The starting design is a nanobody (VHH) modelled against a DUF488 domain-containing protein from the Terrabacteria group, where it lies across a helix and the adjacent loop and strand. All structures and effects on binding described here come from calculation, and none has been checked by experiment.

Target sequence: MAHIQLKRVYTAAQREDGVRVLVDRLWPRGVVKGDGRVSCWLKEVAPTHELRRTFHRDHDFAAFARNYRTELSEREEAKEALRQLCALAKTVERVTLVFASKDEQHNNAVVLRNVLFKTCHL

Starting nanobody: QVQLQESGGGLVQSGGSLRLSCAASRNYIIWLATGWYRQAPGNQRELVASIAVDGTTDYVDSVKGRFTISRDIAENTVYLQMNSLNPEDTAVYYCKGLKLGDNGIIAYWGKGTQVTVSS

The two are predicted to dock like this:
Amino acid sequence: MAHIQLKRVYTAAQREDGVRVLVDRLWPRGVVKGDGRVSCWLKEVAPTHELRRTFHRDHDFAAFARNYRTELSEREEAKEALRQLCALAKTVERVTLVFASKDEQHNNAVVLRNVLFKTCHL
Amino acid sequence: QVQLQESGGGLVQSGGSLRLSCAASRNYIIWLATGWYRQAPGNQRELVASIAVDGTTDYVDSVKGRFTISRDIAENTVYLQMNSLNPEDTAVYYCKGLKLGDNGIIAYWGKGTQVTVSS
């Protein structure tokens, strides 16, 4: 059963991280492709640009989290991406969700891990 | 439907180099593994090189030191750099991808690209 960690993408990759999945819609500035910090990029699981923009404007994390959960349950590409991430987490020993935000407590990866815990029976 | 497409094959003199590319029709696929196989006339298709989702690579002994598998994570594309080619490398090269489906692992194959190494 996979353990799901959260780390900023800028942290050096550790072997214990397993598969480092980037869950932001934009590729992070300053991360070189192929330097090992990102194993795969699942941008379709990330919040829409519109939702990200709204959160940046109003700083309402509770609303962001509710709307992001709605996107994950209703948008077809997000649902497919979530199924793939769920299957990966069940197949490999470790998944680390990586993200660019400096706020490690209030970000999309935190919401996504909670959704995975509730829906994937990890 | 997911389709894989190889490119970069061709005719090259012994000692030469080629770079093969493989891309999927959709970019959002998590590949548990991707890789290259080859089949010469009269032979079984054999693994050449593979790369797992965590970046771990594997090579058949006959190509070690000469071939390098790599990925562009952002474009979800896999490459095979083939150096120091010899006539024994002549084959059709196939891209393979393993995707997790609802009920297990599904293999997808490209149509193949011909590599011919002249002496």

Residues are numbered sequentially along each chain, not by an antibody scheme. In CDR1, Y28 rests against target E44 and E80, I30 sits among target L42, Q84 and L88, and both form backbone hydrogen bonds with Q84. Further along the target helix, binder L32 meets T91, while L100 of CDR3 covers A87, L88 and T91. In CDR2, V53 contacts target V19 and C40. The nanobody framework also takes part: R71 hydrogen-bonds to the backbone of target S39, I73 lies against target W27, S39 and C40, and A74 against target K33 and W41.

Each variant is compared with its parent, the best design up to that point.

## Variant 1: L100Y

L100Y in CDR3 reduces predicted binding, and leucine is retained. The tyrosine still reaches target A87 and T91 and adds a hydrogen bond to T91, but it no longer packs against L88. Binder L32 also loses contact with target T91. The new polar bond apparently does not compensate for poorer nonpolar packing on the helix.

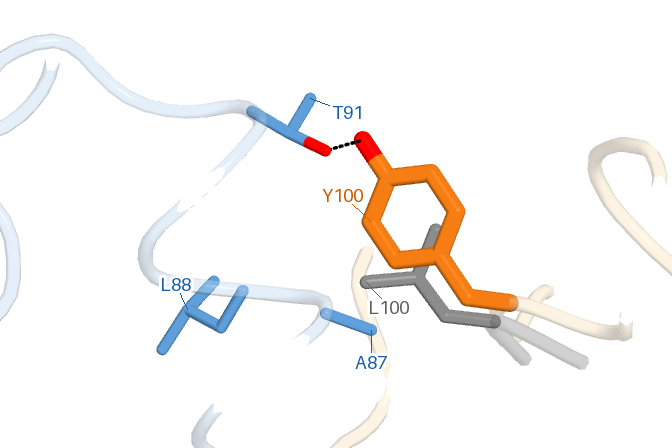
L100Y beside target A87, L88 and T91, with the old side chain in gray, the new one in orange and target residues in blue. In every panel, a dashed line is a polar contact in that particular model; the description keeps to bonds found in a majority of the models.

## Variant 2: Y28T

Y28T in CDR1 is strongly disfavored by the calculation. The parent's tyrosine lies against target E44 and E80, whereas the threonine variant has no reliably modelled position on the target. A short, branched side chain may be unable to reach across this acidic patch.

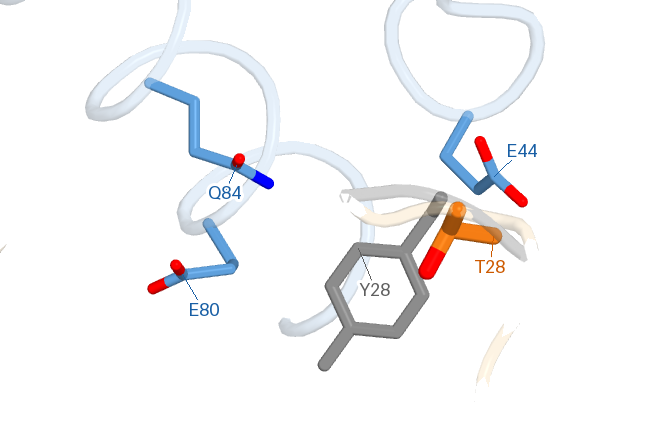
Y28T laid onto the parent's pose, with target E44, E80 and Q84.

## Variant 3: L32K

With L32K in CDR1, predicted binding is greatly reduced. The leucine contacts target T91, but the lysine variant cannot be placed with confidence. One plausible cause is the cost of bringing a charged group, which prefers water, close to the largely nonpolar surface around target L88 and T91.

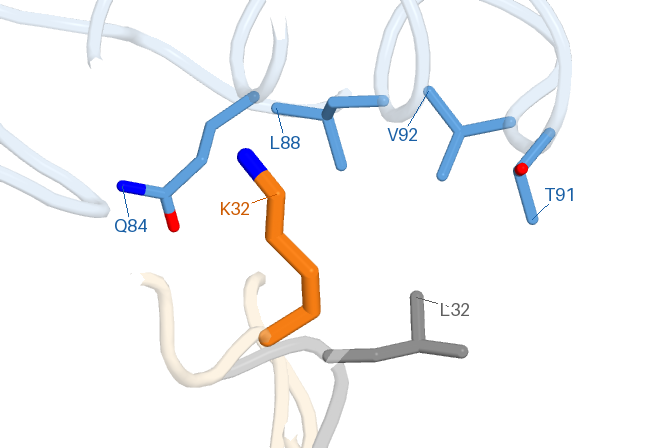
L32K superimposed on the parent's pose, near target Q84, L88, T91 and V92.

## Variant 4: Y28A

The calculation strongly disfavors Y28A, and no dependable complex emerges. Alanine removes most of the side chain that meets target E44 and E80. It could in principle keep the backbone hydrogen bond to target Q84, which suggests that the backbone alone is insufficient at this position.

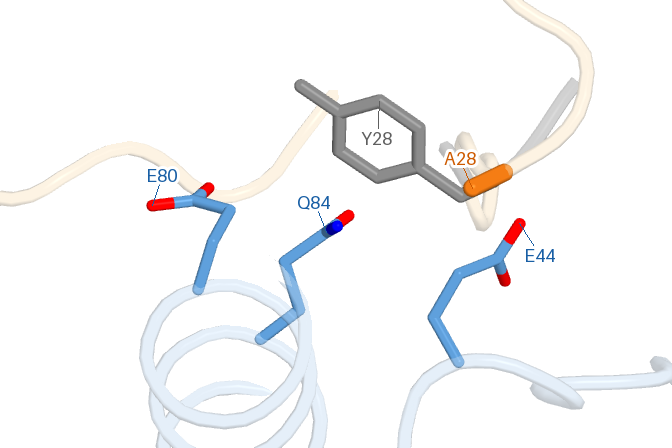
Y28A placed on the parent's pose, alongside target E44, E80 and Q84.

## Variant 5: Y28W and V53G

Together, Y28W and V53G sharply reduce predicted binding. The first enlarges the ring beside target E44 and E80, and the second removes the side chain that contacts target V19 and C40. The modelled arrangement becomes uncertain, and the loss cannot be assigned to either substitution. The starting design remains the parent.

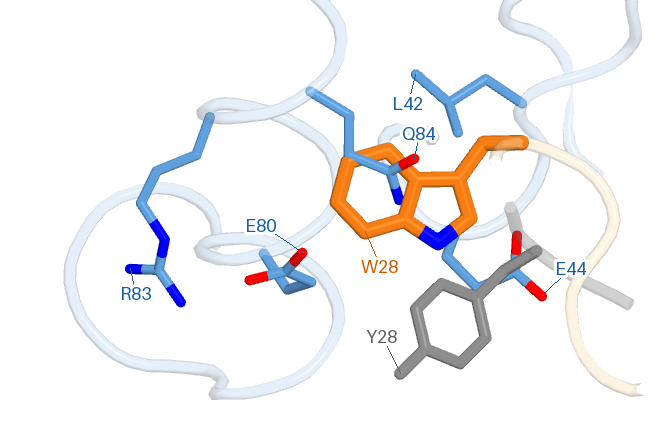
Y28W overlaid on the parent's pose, with target L42, E44, E80, R83 and Q84.

## Variant 6: D54T

D54T in CDR2 improves predicted binding and is carried forward. The aspartate only grazes target V19 and S39, and the threonine makes similarly faint contact with these and G18. Binder L32 meanwhile loses its contact with target T91. These changes do not explain the gain, although removing a charge beside the nonpolar V19 may help.

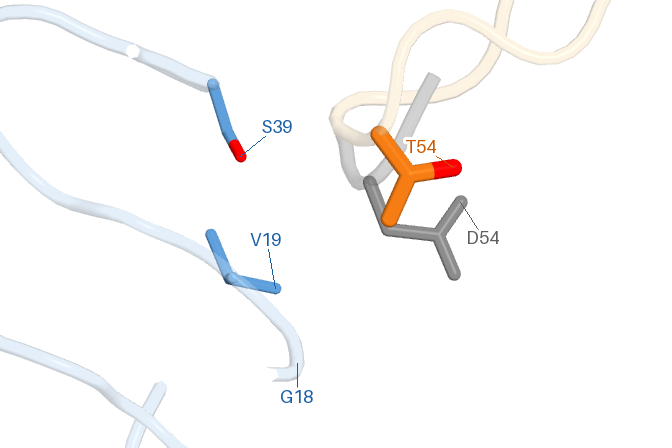
D54T next to target G18, V19 and S39.

## Variant 7: V53F

On the new parent, V53F is strongly disfavored by the calculation. Valine fits against target V19 and C40, while phenylalanine leaves the complex without a trustworthy geometry. Both side chains are hydrophobic, so the likely difficulty is the size and shape of the ring.

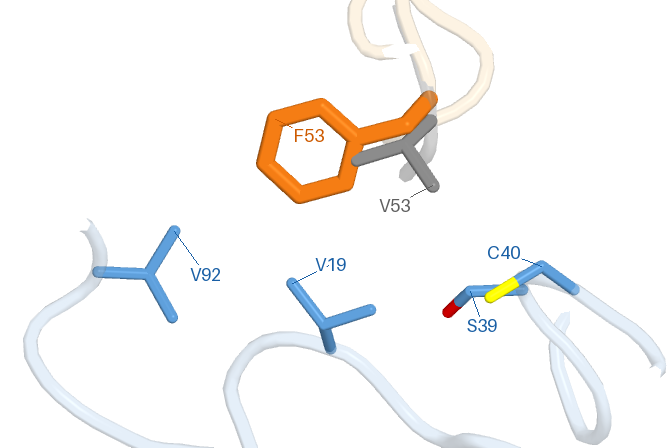
V53F with target V19, S39, C40 and V92.

## Variant 8: V53A

Predicted binding is greatly reduced by V53A, which also gives no well-defined complex. Alanine lacks the two branching methyl groups of valine and probably falls short of target V19 and C40. Taken with the phenylalanine result, this points to a narrow tolerance for size.

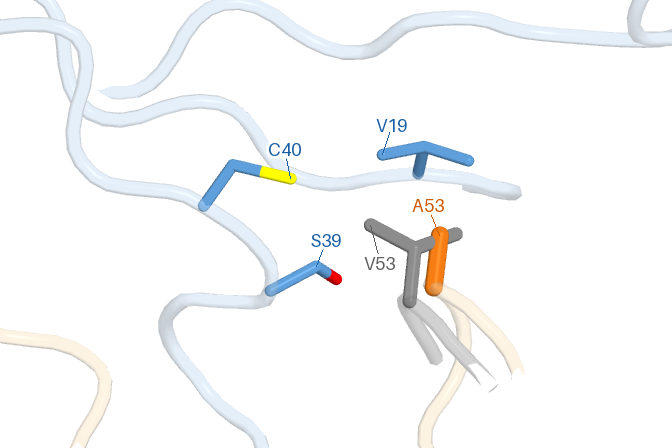
V53A beside target V19, S39 and C40.

## Variant 9: Y28H and T54E

The combination of Y28H and T54E is strongly disfavored by the calculation, and neither is kept. Histidine offers a smaller, more polar ring to target E44 and E80, while glutamate returns a negative charge to the neighborhood of target G18, V19 and S39. The nanobody cannot be positioned reliably, and either substitution or both could be responsible.

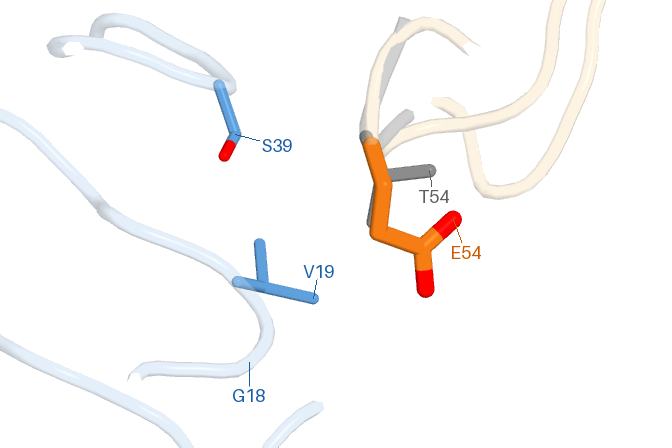
T54E laid onto the parent's pose, near target G18, V19 and S39.

## Variant 10: L100F

L100F is favored by the calculation and joins D54T in the parent. Phenylalanine preserves the leucine's contacts with target A87, L88 and T91 and adds a backbone hydrogen bond to Q84. Binder Y28 and I30 lose their own backbone bonds to that glutamine, while binder A74 gains contact with target W27. The broad, nonpolar ring seems to suit this helical face, keeping the L88 contact that tyrosine gives up.

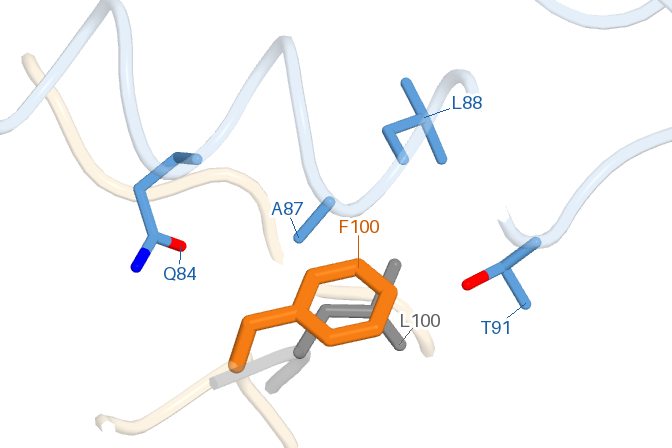
L100F against target Q84, A87, L88 and T91.

## Variant 11: G101L

G101L in CDR3 greatly reduces predicted binding. The glycine has no persistent target contact, and the leucine merely brushes target A87. Elsewhere, binder F100 loses its backbone bond to target Q84, and binder Y28 loses a contact that the parent makes with target E77. New packing of binder N27 on target K43 and a salt bridge from binder D72 to target K33 do not compensate. Glycine may permit a loop conformation that seats F100 well.

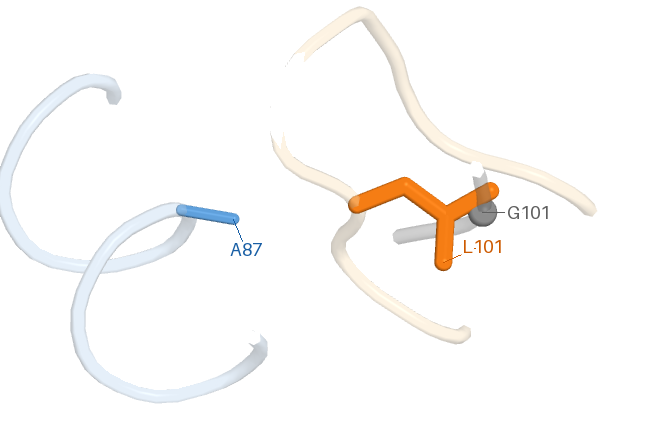
G101L beside target A87.

## Variant 12: F100Y

The calculation strongly disfavors F100Y. The tyrosine keeps only the contact with target A87, losing L88, T91 and the backbone hydrogen bond to Q84. The two side chains differ by a single hydroxyl, whose polarity or added length probably keeps the ring from settling on the helix. This agrees with the loss of the L88 contact in L100Y.

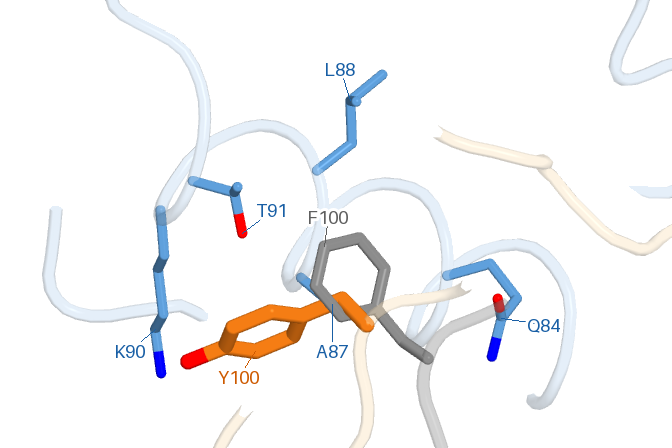
F100Y with target Q84, A87, L88, K90 and T91.

## Variant 13: V53H

With V53H, predicted binding is sharply reduced. The nanobody adopts a different pose, in which histidine contacts target V19 and S39 and hydrogen-bonds to S39, but the valine's contact with target C40 is gone. The rearrangement suggests that the original site cannot accommodate a polar ring.

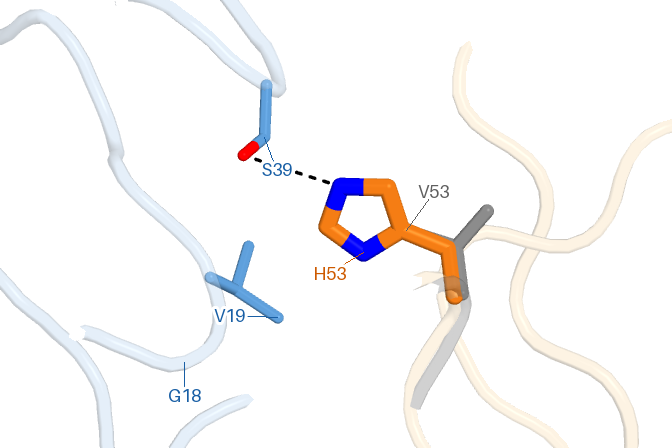
V53H with the parent laid onto the variant's pose, showing target G18, V19 and S39.

## Variant 14: V53S

V53S is strongly disfavored by the calculation, and no convincing bound arrangement is found. Serine is smaller and more polar than valine, so it is probably a poor partner for target V19 and C40. The substitutions at this position together suggest a need for compact, branched, nonpolar bulk.

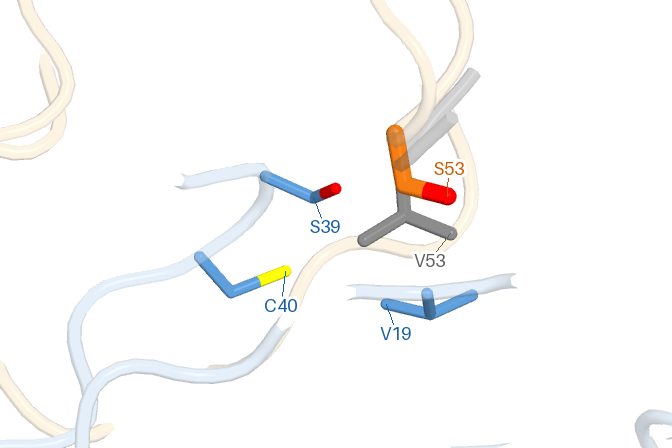
V53S near target V19, S39 and C40.

## Variant 15: I30E

I30E in CDR1 causes a large reduction in predicted binding. In the parent, isoleucine nestles among target C40, L42, Q84 and L88, whereas glutamate makes no lasting contact. The pose shifts, separating binder A74 from target W27 and breaking the backbone bond between binder F100 and target Q84. Burying a carboxylate in this mostly hydrophobic site is likely too costly.

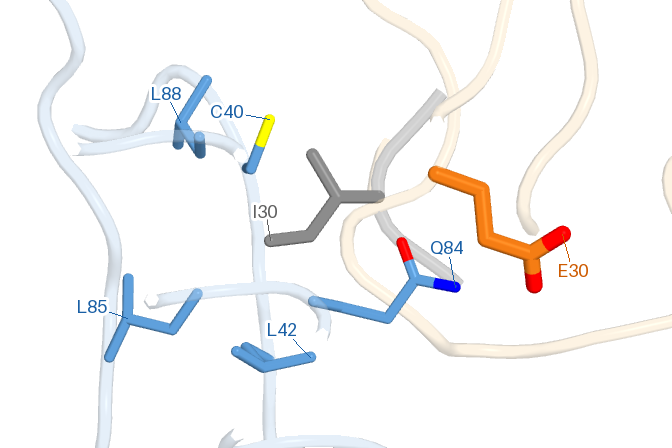
I30E with target C40, L42, Q84, L85 and L88.

## Variant 16: I30F

I30F also reduces predicted binding, though less severely, and isoleucine stays. Phenylalanine contacts the same target residues, C40, L42, Q84 and L88, and binder I73 gains contact with target W41. The contacts alone do not account for the decline, but a flat ring may fit less well than a branched aliphatic chain.

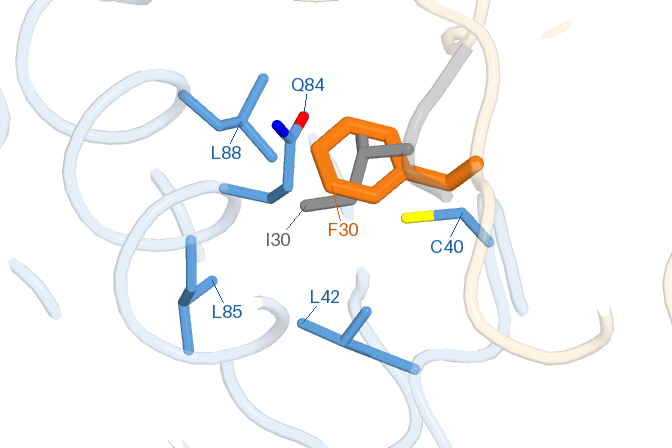
I30F among target C40, L42, Q84, L85 and L88.

## Variant 17: Y28N and A52T

Y28N in CDR1 and A52T in CDR2 together improve predicted binding, and both pass into the parent. The tyrosine lies against target E44, E77, E80 and A81. Asparagine keeps the E44 contact, hydrogen-bonds to the backbone of E77 and restores the position's backbone bond to Q84. Binder I30 also regains its bond to target Q84 as F100 loses its own, and binder T54 now packs against target V19.

Position 52 has no persistent target contact with either side chain, though threonine could influence the shape of CDR2. The asparagine amide may replace ring packing with a polar bond that alanine cannot make and threonine may not reach. Neither substitution is tested alone, so the improvement belongs to the pair.

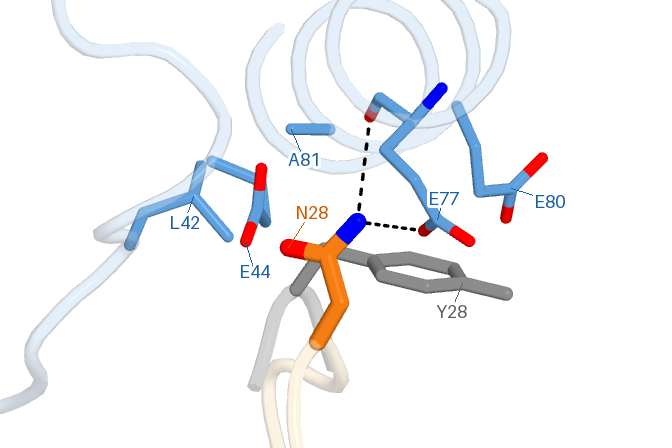
Y28N beside target L42, E44, E77, E80 and A81.

## Variant 18: R26N

R26N in CDR1 is favored by the calculation and is retained. Neither arginine nor asparagine makes sustained contact with the target, so the contacts leave this result unexplained. An indirect effect on the loop bearing binder N28 and I30 is possible.

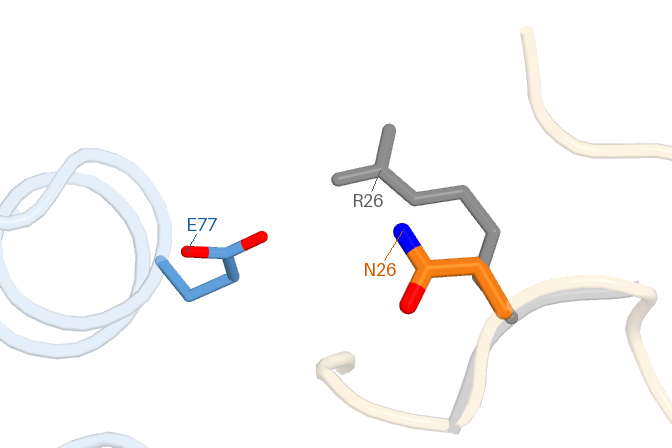
R26N shown with target E77.

## The resulting design and the target's preferences

The best design overall is variant 18, which carries R26N, Y28N, A52T, D54T and L100F. Its predicted binding is greatly improved over the start, and its interface is modelled with confidence.

Final nanobody: QVQLQESGGGLVQSGGSLRLSCAASNNNIIWLATGWYRQAPGNQRELVASITVTGTTDYVDSVKGRFTISRDIAENTVYLQMNSLNPEDTAVYYCKGLKFGDNGIIAYWGKGTQVTVSS

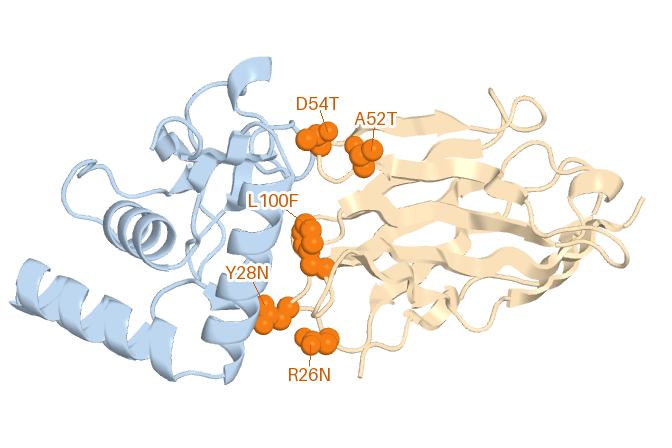
The final complex, with the target in pale blue, the binder in pale orange and the side chains that differ from the start as orange spheres.

The predictions favor a binder that places closely fitted nonpolar side chains at three positions. Binder position 30 prefers isoleucine against target L42, Q84 and L88, and position 53 prefers valine against target V19, S39 and C40. At position 100, phenylalanine does better than leucine on target A87, L88 and T91. Framework residues R71, I73 and A74 complete the surface over the target loops, although no variant tests their importance.

Around this core, the calculations favor neutral polar residues: threonine at 54, asparagine at 26, and asparagine at 28 when accompanied by threonine at 52. In the final model, backbone hydrogen bonds link binder N28 and I30 to target Q84, and binder F100 and G101 to target R83. Binder K99 lies close to the like-charged R83, a possible liability that remains untested.

The predictions argue against glutamate or an aromatic ring at binder position 30, lysine at 32, alanine or threonine at 28, and tyrosine at 100. They also favor keeping glycine at 101 and avoiding smaller side chains or rings at 53. On this target, a new hydrogen bond or salt bridge does not appear to make up for disturbing the nonpolar core.